Our target is an ATP-binding cassette domain-containing protein from unclassified Candidatus Bipolaricaulota: MDSHRLRGGAVRVGTFALELKGVTAGYAGAEHPAIHRVDLALAPRELGVIVGPNGAGKTTVLEVILGLLPYQAGSVRVLGREVRAAGPRLRRRLAYLPQDLTFPPDTPYLTRDVVLMGRYGLYRPWQRLPRREVELAHSALEAFGLAEKAGWPIGHLSGGQQRKALLARAFAKGAKVLLLDEPFASLDPKAREDLARAVLRLRDGGMTVLAVLHEDILLSHADRAFLVRGGRLRELRQVPQRIHDLWGEALPCGA

Our starting design is a minibinder of 63 residues: MFDYERWRKYLAFGKQILKKHKFSPDFREKLSEVVKKLDEQLKNGSLDPEVVEEFDSLLSFFF

The two are predicted to dock like this:
């Protein structure tokens, strides 16, 4: 039973796709940090899961990684680069699926437009998009089982299908790190399983995935699990089989 | 000649993002400002490449 820092097989400098070291961050005007001295690391192609009670700092961790919330201490590196110094090229390698994103039925663009938008910035504003971009968008949608709906208004798709279209977008734009904030919320069991398979295919195809979960559905596939409580983050020694086992057994009273 | 239809669609997406999601006040302010500029420019037919690039930069990690 060895320390993870010194495991056999190698210690590899610069091998993490995502690395937070000693990160403390808080919102402007707040008396106390929202997260305090957080350590988290994922190697390329790992699925990491974040669990914990509401208000504990789970979304704050994602916001710091995305560069949306400045941090006062520590370092945040994405694909070997400090996120504070990230330009548009590095930001395109991230894909973020926030909770509660839905497209109303009257949304004025098509399913394939959702995918194409992820590539608009590769072209000057006056350039026509080449035909190959439309073909790429269609191929990405086909990989997620949405080929027959590519020409449909995005708002006519179910919530699960809309989320799969967003995953197709992440794939088509060349994302390497996928951040998911409660991606299974409000989906029925079949839609959850379908979306989970799509997420796992992206991980198995080379993406690094960090997911905030409230359900068990991806848990058995996670390479690492992290518990956030009271603004502190701890890596769990074993990935739990059920999130409920953490709440019912280990939680102290009151937050 | 700009492809105004492409940027109108992308702007509609950006408005939905801004409307639906909690952000840090700083990021929310930046995104809101550039959305307003782009919206005005699309109505006037006077699209500024720098505004378009800033808009895309702020949305490039979404999805």
């Amino acid at each position: 039973m060895d320390s993870h820092r010194l495991r056999g097989g190698a210690v590899r400098v610069g091998t993490f796709a995502l690395e937070l070291k000693g990160v403390t961050a808080g919102y402007a005007g707040a008396e106390h940090p929202a997260i305090h001295r957080v350590d988290l690391a994922l190697a390329p192609r790992e699925l990491g899961v974040i669990v914990g009670p509401n208000g504990a700092g789970k979304t704050t961790v994602l916001e710091v990684i995305l560069g949306l919330l400045p941090y006062q201490a520590g370092s945040v590196r994405v694909l070997g680069r400090e996120v504070r110094a990230a330009g548009p090229r590095l930001r395109r390698r991230l894909a973020y699926l926030p909770q509660d994103l839905t497209f109303p039925p009257d949304t004025p663009y098509l399913t394939r437009d959702v995918v194409l938008m992820g590539r608009y910035g590769l072209y000057r504003p006056w350039q026509r998009l080449p035909r190959r971009e439309v073909e790429l968008a269609h191929s990405a949608l086909e990989a997620f089982g949405l080929a027959e709906k590519a020409g449909w208004p995005i708002g006519h798709l179910s919530g699960g299908q809309q989320r799969k279209a967003l995953l197709a977008r992440a794939f088509a734009k060349g994302a390497k790190v996928l951040l998911l904030d409660e991606p299974f919320a409000s989906l029925d069991p079949k839609a959850r399983e379908d979306l989970a398979r799509a997420v796992l295919r992206l991980r198995d195809g080379g993406m690094t995935v960090l997911a905030v979960l409230h359900e068990d559905i991806l848990l058995s596939h996670a390479d690492r699990a992290f518990l956030v409580r009271g603004g502190r983050l701890r890596e769990l020694r074993q990935v739990p089989q059920r999130i409920h086992d953490l709440w019912g057994e280990a939680l102290p009273c009151g937050a | 000649m700009f492809d105004y239809e492409r940027w109108r669609k992308y702007l509609a997406f950006g408005k939905q993002i801004l409307k639906k999601h909690k952000f840090s006040p700083d990021f929310r302010e930046k995104l809101s400002e550039v959305v307003k500029k782009l919206d005005e420019q699309l109505k006037n037919g006077s699209l500024d490449p720098e505004v378009v690039e800033e808009f895309d930069s702020l949305l490039s990690f979404f999805f």

Let's walk around the site. The binder's first helix lies along target F103, Y109, M117 and Y120, reaching the loop around target P125. Its third helix and tail meet target L66, L68 and Y96, beside the target's positively charged R92, R169 and K173. Every structure and outcome here is a computational prediction, and none comes from an assay. Each step mutates the best design so far, which we call the incumbent.

## Step 1: F63→V

We begin with the binder's last residue, F63, which touches target Y96, L97, P98, L101, L166 and R169. F63→V is expected to raise affinity for the target, and becomes the incumbent. Valine gives up target P98 and L101 but keeps backbone hydrogen bonds to Y96 and R169. A smaller side chain may simply fit more comfortably.

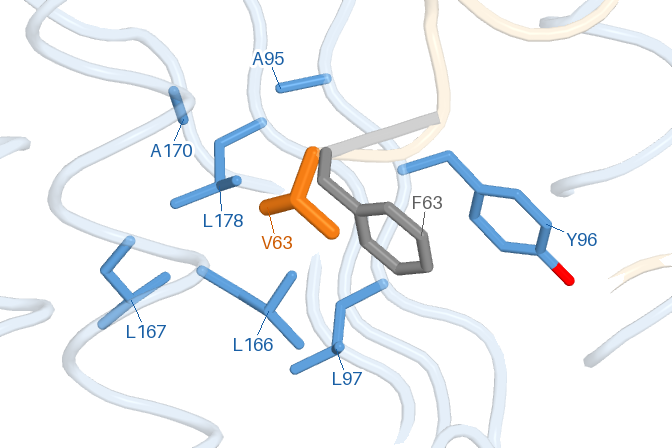
F63→V near target Y96, L97 and L166, with the old side chain gray, the new one orange and target residues blue. Only one of the repeated predictions is pictured each time, with dashes for its possible hydrogen bonds; the discussion ignores those that don't recur across predictions.

## Step 2: L47→W/V52→Y

Binder L47 grazes target W126, and V52, in helix 3, rests on target P125. Carrying L47→W/V52→Y, the binder is predicted to attach less firmly. Both new rings reach target P125, while binder F13 loses target L101. Perhaps the added bulk nudges the binder out of position.

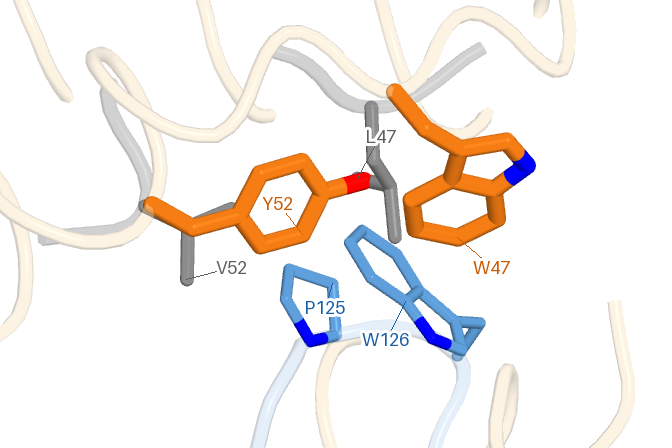
L47→W/V52→Y beside target P125 and W126.

## Step 3: Y10→W/V63→L

In helix 1, binder Y10 lies against target M117 and Y120; binder V63 meets target Y96, L97 and L166. With Y10→W/V63→L, computed affinity decreases relative to the incumbent. Tryptophan adds target G121, but leucine abandons valine's contacts for target M117. Losing the backbone bond to target Y96 may matter, though either mutation could be responsible.

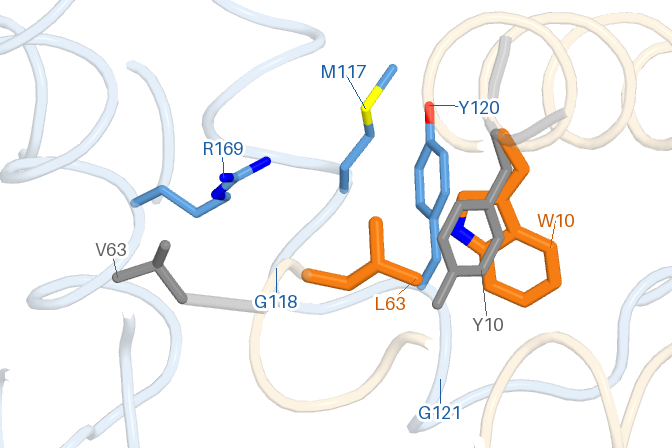
Y10→W/V63→L near target M117, Y120 and G121, with the old binder laid onto the new pose.

## Step 4: D56→L/V63→L

Now the same leucine comes with D56→L, replacing a helix 3 aspartate that forms a salt bridge with target R92. Assuming the binder acquires both, the modelled complex will be far less stable. The bridge disappears, binder L63 holds only a backbone bond to target K173, and binder S24 and F61 release target L68. This whole end appears to loosen.

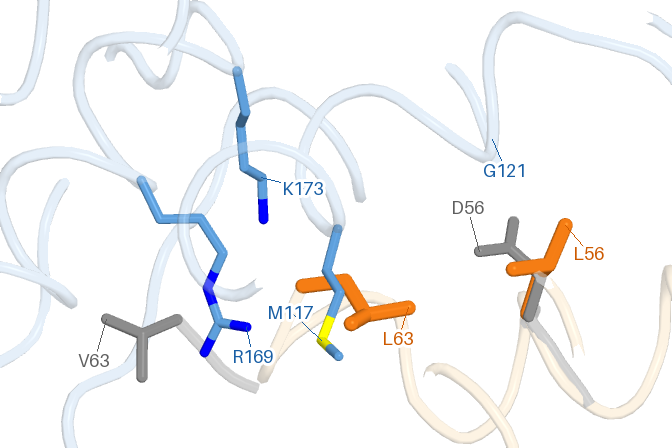
D56→L/V63→L near target M117, R169 and K173, with the old binder overlaid on the new pose.

## Step 5: Y10→L/Q16→I

Binder Y10 touches target M117 and Y120, while binder Q16 hydrogen-bonds to target T107 and Y109. In the Y10→L/Q16→I variant, predicted recognition is essentially intact, and the incumbent stays. Leucine keeps tyrosine's partners, and isoleucine settles against target F103 and P104. Nonpolar packing may compensate for the lost hydrogen bonds.

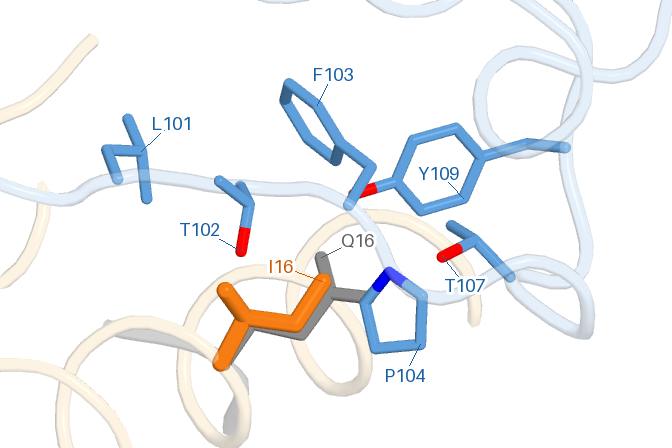
Q16→I among target F103, P104, T107 and Y109.

## Step 6: Q16→T/K20→Y

Binder Q16 still bonds to target T107 and Y109, and one turn along, K20 touches target D100. Q16→T/K20→Y is expected to lower affinity. Threonine keeps the bond to target Y109 and meets F103, while tyrosine turns to target P104. Removing a positive charge beside an aspartate could contribute.

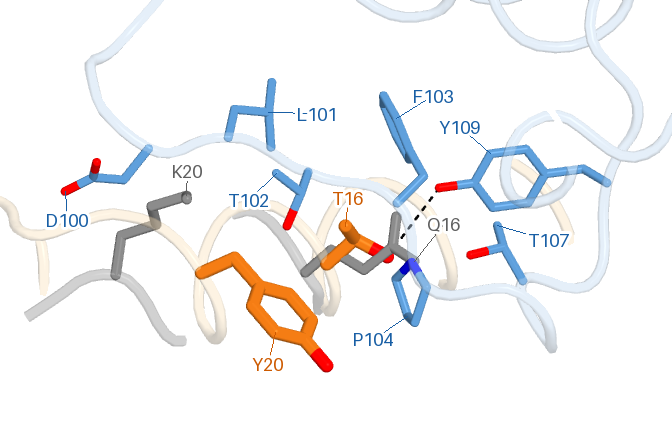
Q16→T/K20→Y near target D100, F103, P104 and Y109.

## Step 7: R6→K/V63→E

Binder R6 touches target Y120 and L129 and bonds to the backbone of P125 and Q127; binder V63 pairs with target Y96. Carrying R6→K/V63→E, the binder is predicted to attach less firmly. Yet glutamate gains salt bridges to target R169 and K173. The cost of burying its charge, or lysine's loss of target P125 and L129, may outweigh them.

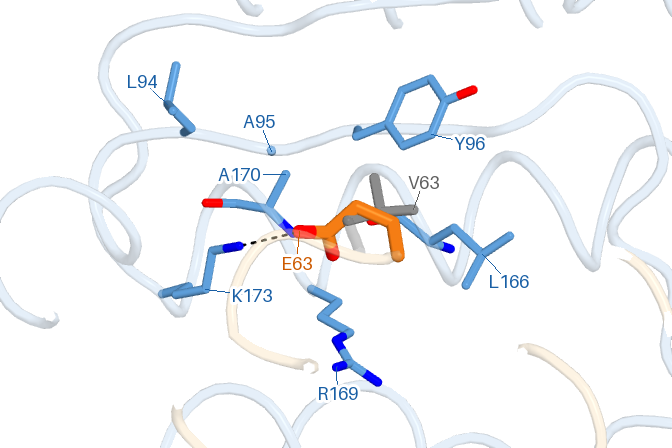
V63→E among target Y96, R169, A170 and K173.

## Step 8: F2→W

Near the binder's N terminus, F2 leans on target W126. With F2→W, computed affinity roughly matches the incumbent's, so we keep phenylalanine. The larger ring also reaches target P125, but that extra contact seems to add little.

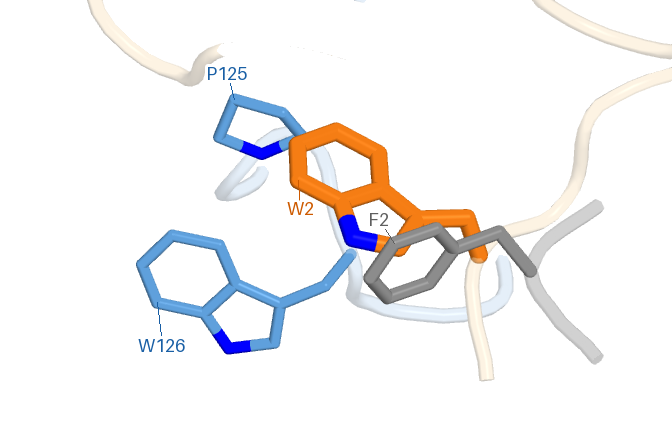
F2→W beside target P125 and W126.

## Step 9: W7→L/S60→D

Binder W7 touches target Y120 and P125, hydrogen-bonding to the proline's backbone; binder S60 bonds through its backbone to target K173. Assuming the binder acquires W7→L/S60→D, the modelled complex will be less stable. Aspartate adds a salt bridge to target R92, but leucine finds no lasting contact. Losing the indole's packing and hydrogen bond is a plausible cause.

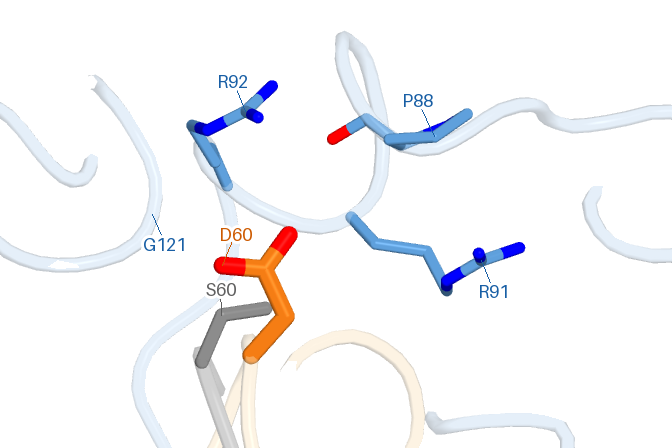
S60→D near target R91 and R92.

## Step 10: F62→Q

Binder F62 ends helix 3, lying on target Y96 and P98 with a backbone bond to R169. In the F62→Q variant, predicted recognition is much poorer. Glutamine only brushes those residues. This mutation comes alone, so we can more safely infer that the ring's packing anchors the helix end.

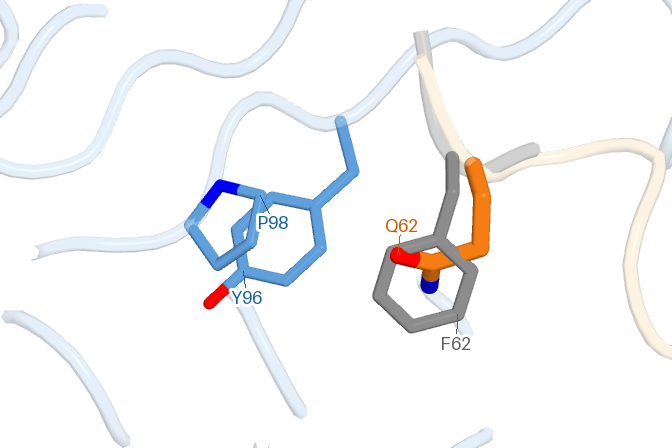
F62→Q beside target Y96 and P98.

## Step 11: Q16→N/F62→N

Asparagine now replaces both binder Q16, bonded to target T107 and Y109, and binder F62, on target Y96 and P98. Q16→N/F62→N is expected to lower affinity. Binder N16 switches to target T102's backbone, binder N62 scarcely reaches target L66, and binder F61 loses its backbone pairing with target Y96. Again, an amide seems a poor substitute for the ring.

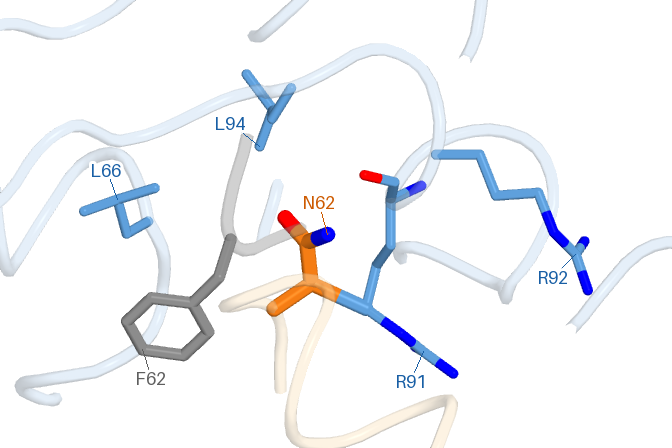
F62→N near target L66, R91 and L94, with the old binder superimposed on the new pose.

## Step 12: F62→Y

What about tyrosine at that same binder position, facing target Y96 and P98? Carrying F62→Y, the binder is predicted to attach about as firmly, and the incumbent stays. Tyrosine keeps both contacts, though the backbone bond to target R169 goes. That suggests the ring is what counts.

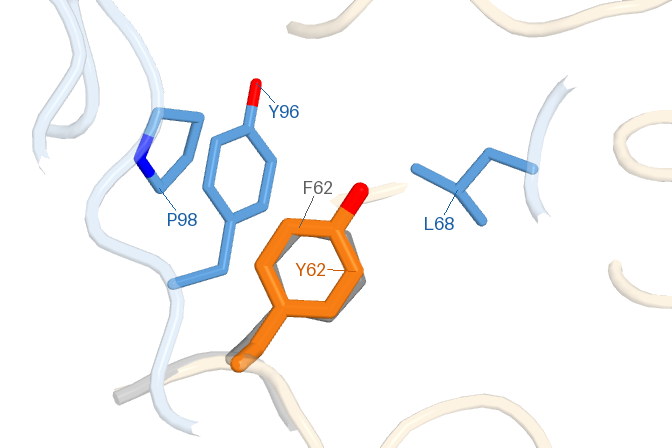
F62→Y among target L68, Y96 and P98.

## Step 13: F27→Y/F61→P

Binder F27, in helix 2, touches target L68. Binder F61 contacts target L66, L68, R91, L94 and Y96, pairing backbones with Y96. With F27→Y/F61→P, computed affinity increases, and we have a new incumbent.

The tyrosine stays on target L68, and proline keeps only target L66 and L68. Meanwhile, binder V63 gains target M117 and G118, and binder R6 gains a bond to target Y120's backbone. Proline restricts the backbone and may redirect the tail, but we cannot credit either mutation alone.

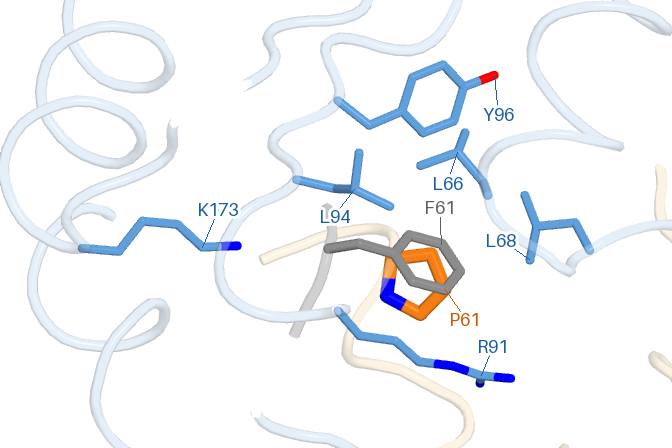
F61→P near target L66, L68 and Y96.

## Step 14: F23→H

In the loop after helix 1, binder F23 now only skims target L68. Assuming the binder acquires F23→H, the modelled complex will be about as stable as before, so we leave it behind. Histidine rests against the target's Y27; this position appears peripheral enough to accept either ring.

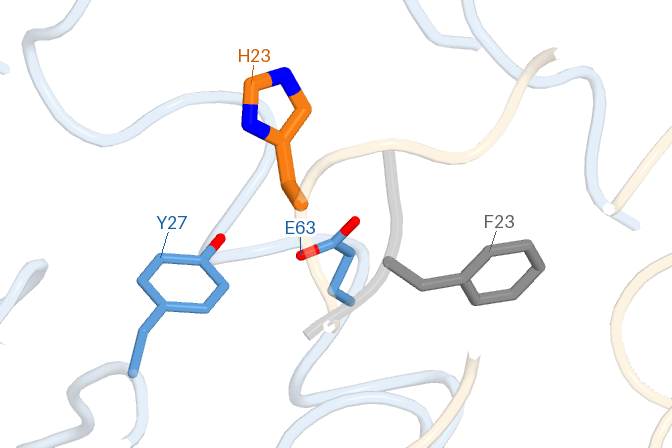
F23→H near target Y27 and E63, with the old binder laid onto the new pose.

## Step 15: H21→N/V63→Y

Binder H21 hydrogen-bonds to target E63, and binder V63 sits against target M117, G118 and R169. In the H21→N/V63→Y variant, predicted recognition is much poorer. Asparagine makes no consistent contact, while tyrosine loses target G118 and the backbone bond to R169. Both a crowded tail and the missing histidine bond could contribute.

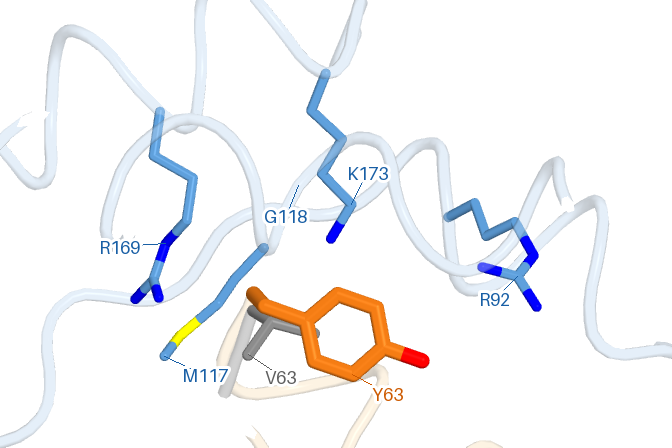
V63→Y among target M117, G118, R169 and K173.

## Step 16: A12→H/F13→H

Midway along helix 1, binder A12 touches target P108 and Y109, and binder F13 touches target F103, Y109 and M117. A12→H/F13→H is expected to leave affinity about intact, and the incumbent stands. Binder H12 keeps alanine's partners; H13 trades target Y109 for L101 and bonds to target R169. Binder Q16 loses its hydrogen bonds, so gains and losses may cancel.

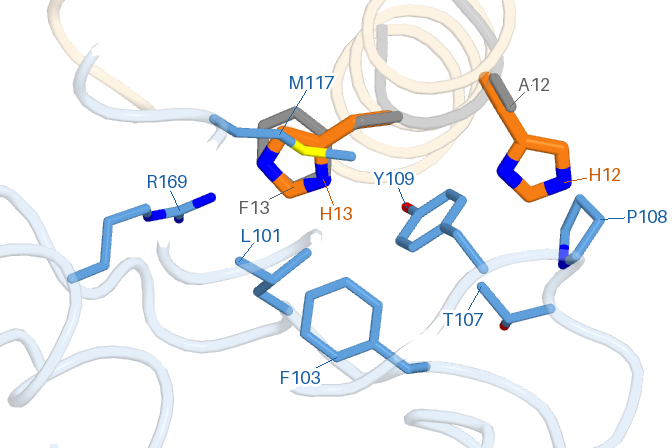
A12→H/F13→H near target F103, P108, Y109 and R169.

## Step 17: D3→H/D56→Y

Binder D3 pairs backbones with target P125 and touches R128; binder D56 now just grazes target G121. Carrying D3→H/D56→Y, the binder is predicted to attach less firmly. Tyrosine packs against target Y120 and G121, but histidine loses the backbone bond and removes a negative charge beside target R128. Those losses may outweigh the new packing.

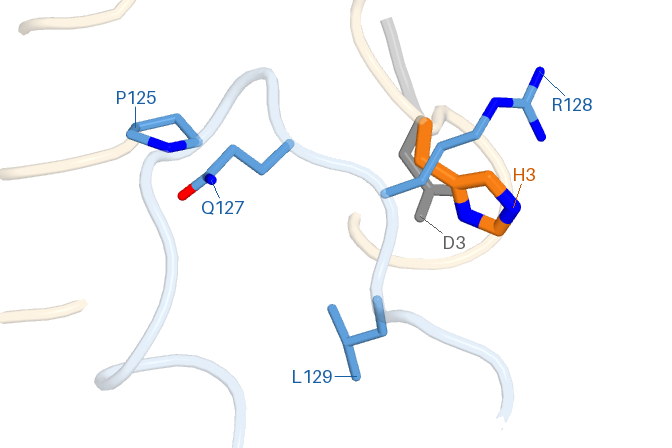
D3→H beside target P125, Q127 and R128.

## The final design

Our best design carries F27→Y/F61→P/F63→V: MFDYERWRKYLAFGKQILKKHKFSPDYREKLSEVVKKLDEQLKNGSLDPEVVEEFDSLLSPFV

It is predicted to bind far better than the start, and its interface is modelled with confidence.

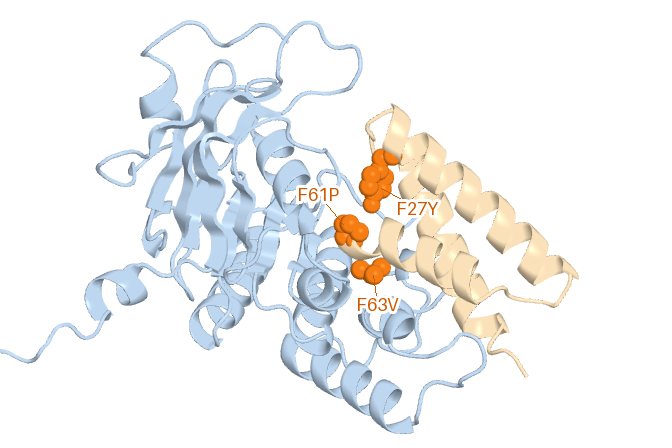
The final complex, with the target pale blue, the binder pale orange and the side chains of F27→Y/F61→P/F63→V as orange spheres.

So what does this target want? At the binder's tail, the predictions favor an aromatic ring at 62 against target Y96, and a compact valine at 63, its backbone bonded to target R169 and K173. Single mutations support both side-chain choices. Binder Y27 and P61, around target L68, are favored as a pair.

Toward the other end, where the evidence comes from paired mutations, the predictions favor keeping binder D3, R6 and W7, which hydrogen-bond to the target backbone around P125. Binder positions 10 and 13 supply packing near target Y120 and F103, tolerating leucine and histidine respectively.

They argue against amides at binder position 62 and, less directly, against larger or charged residues at 63, bulky rings at 47 and 52 together, and giving up the polar residues at 20, 21 and 56. Extra contacts alone do not reliably improve predicted binding here; the fit of the tail seems to matter more.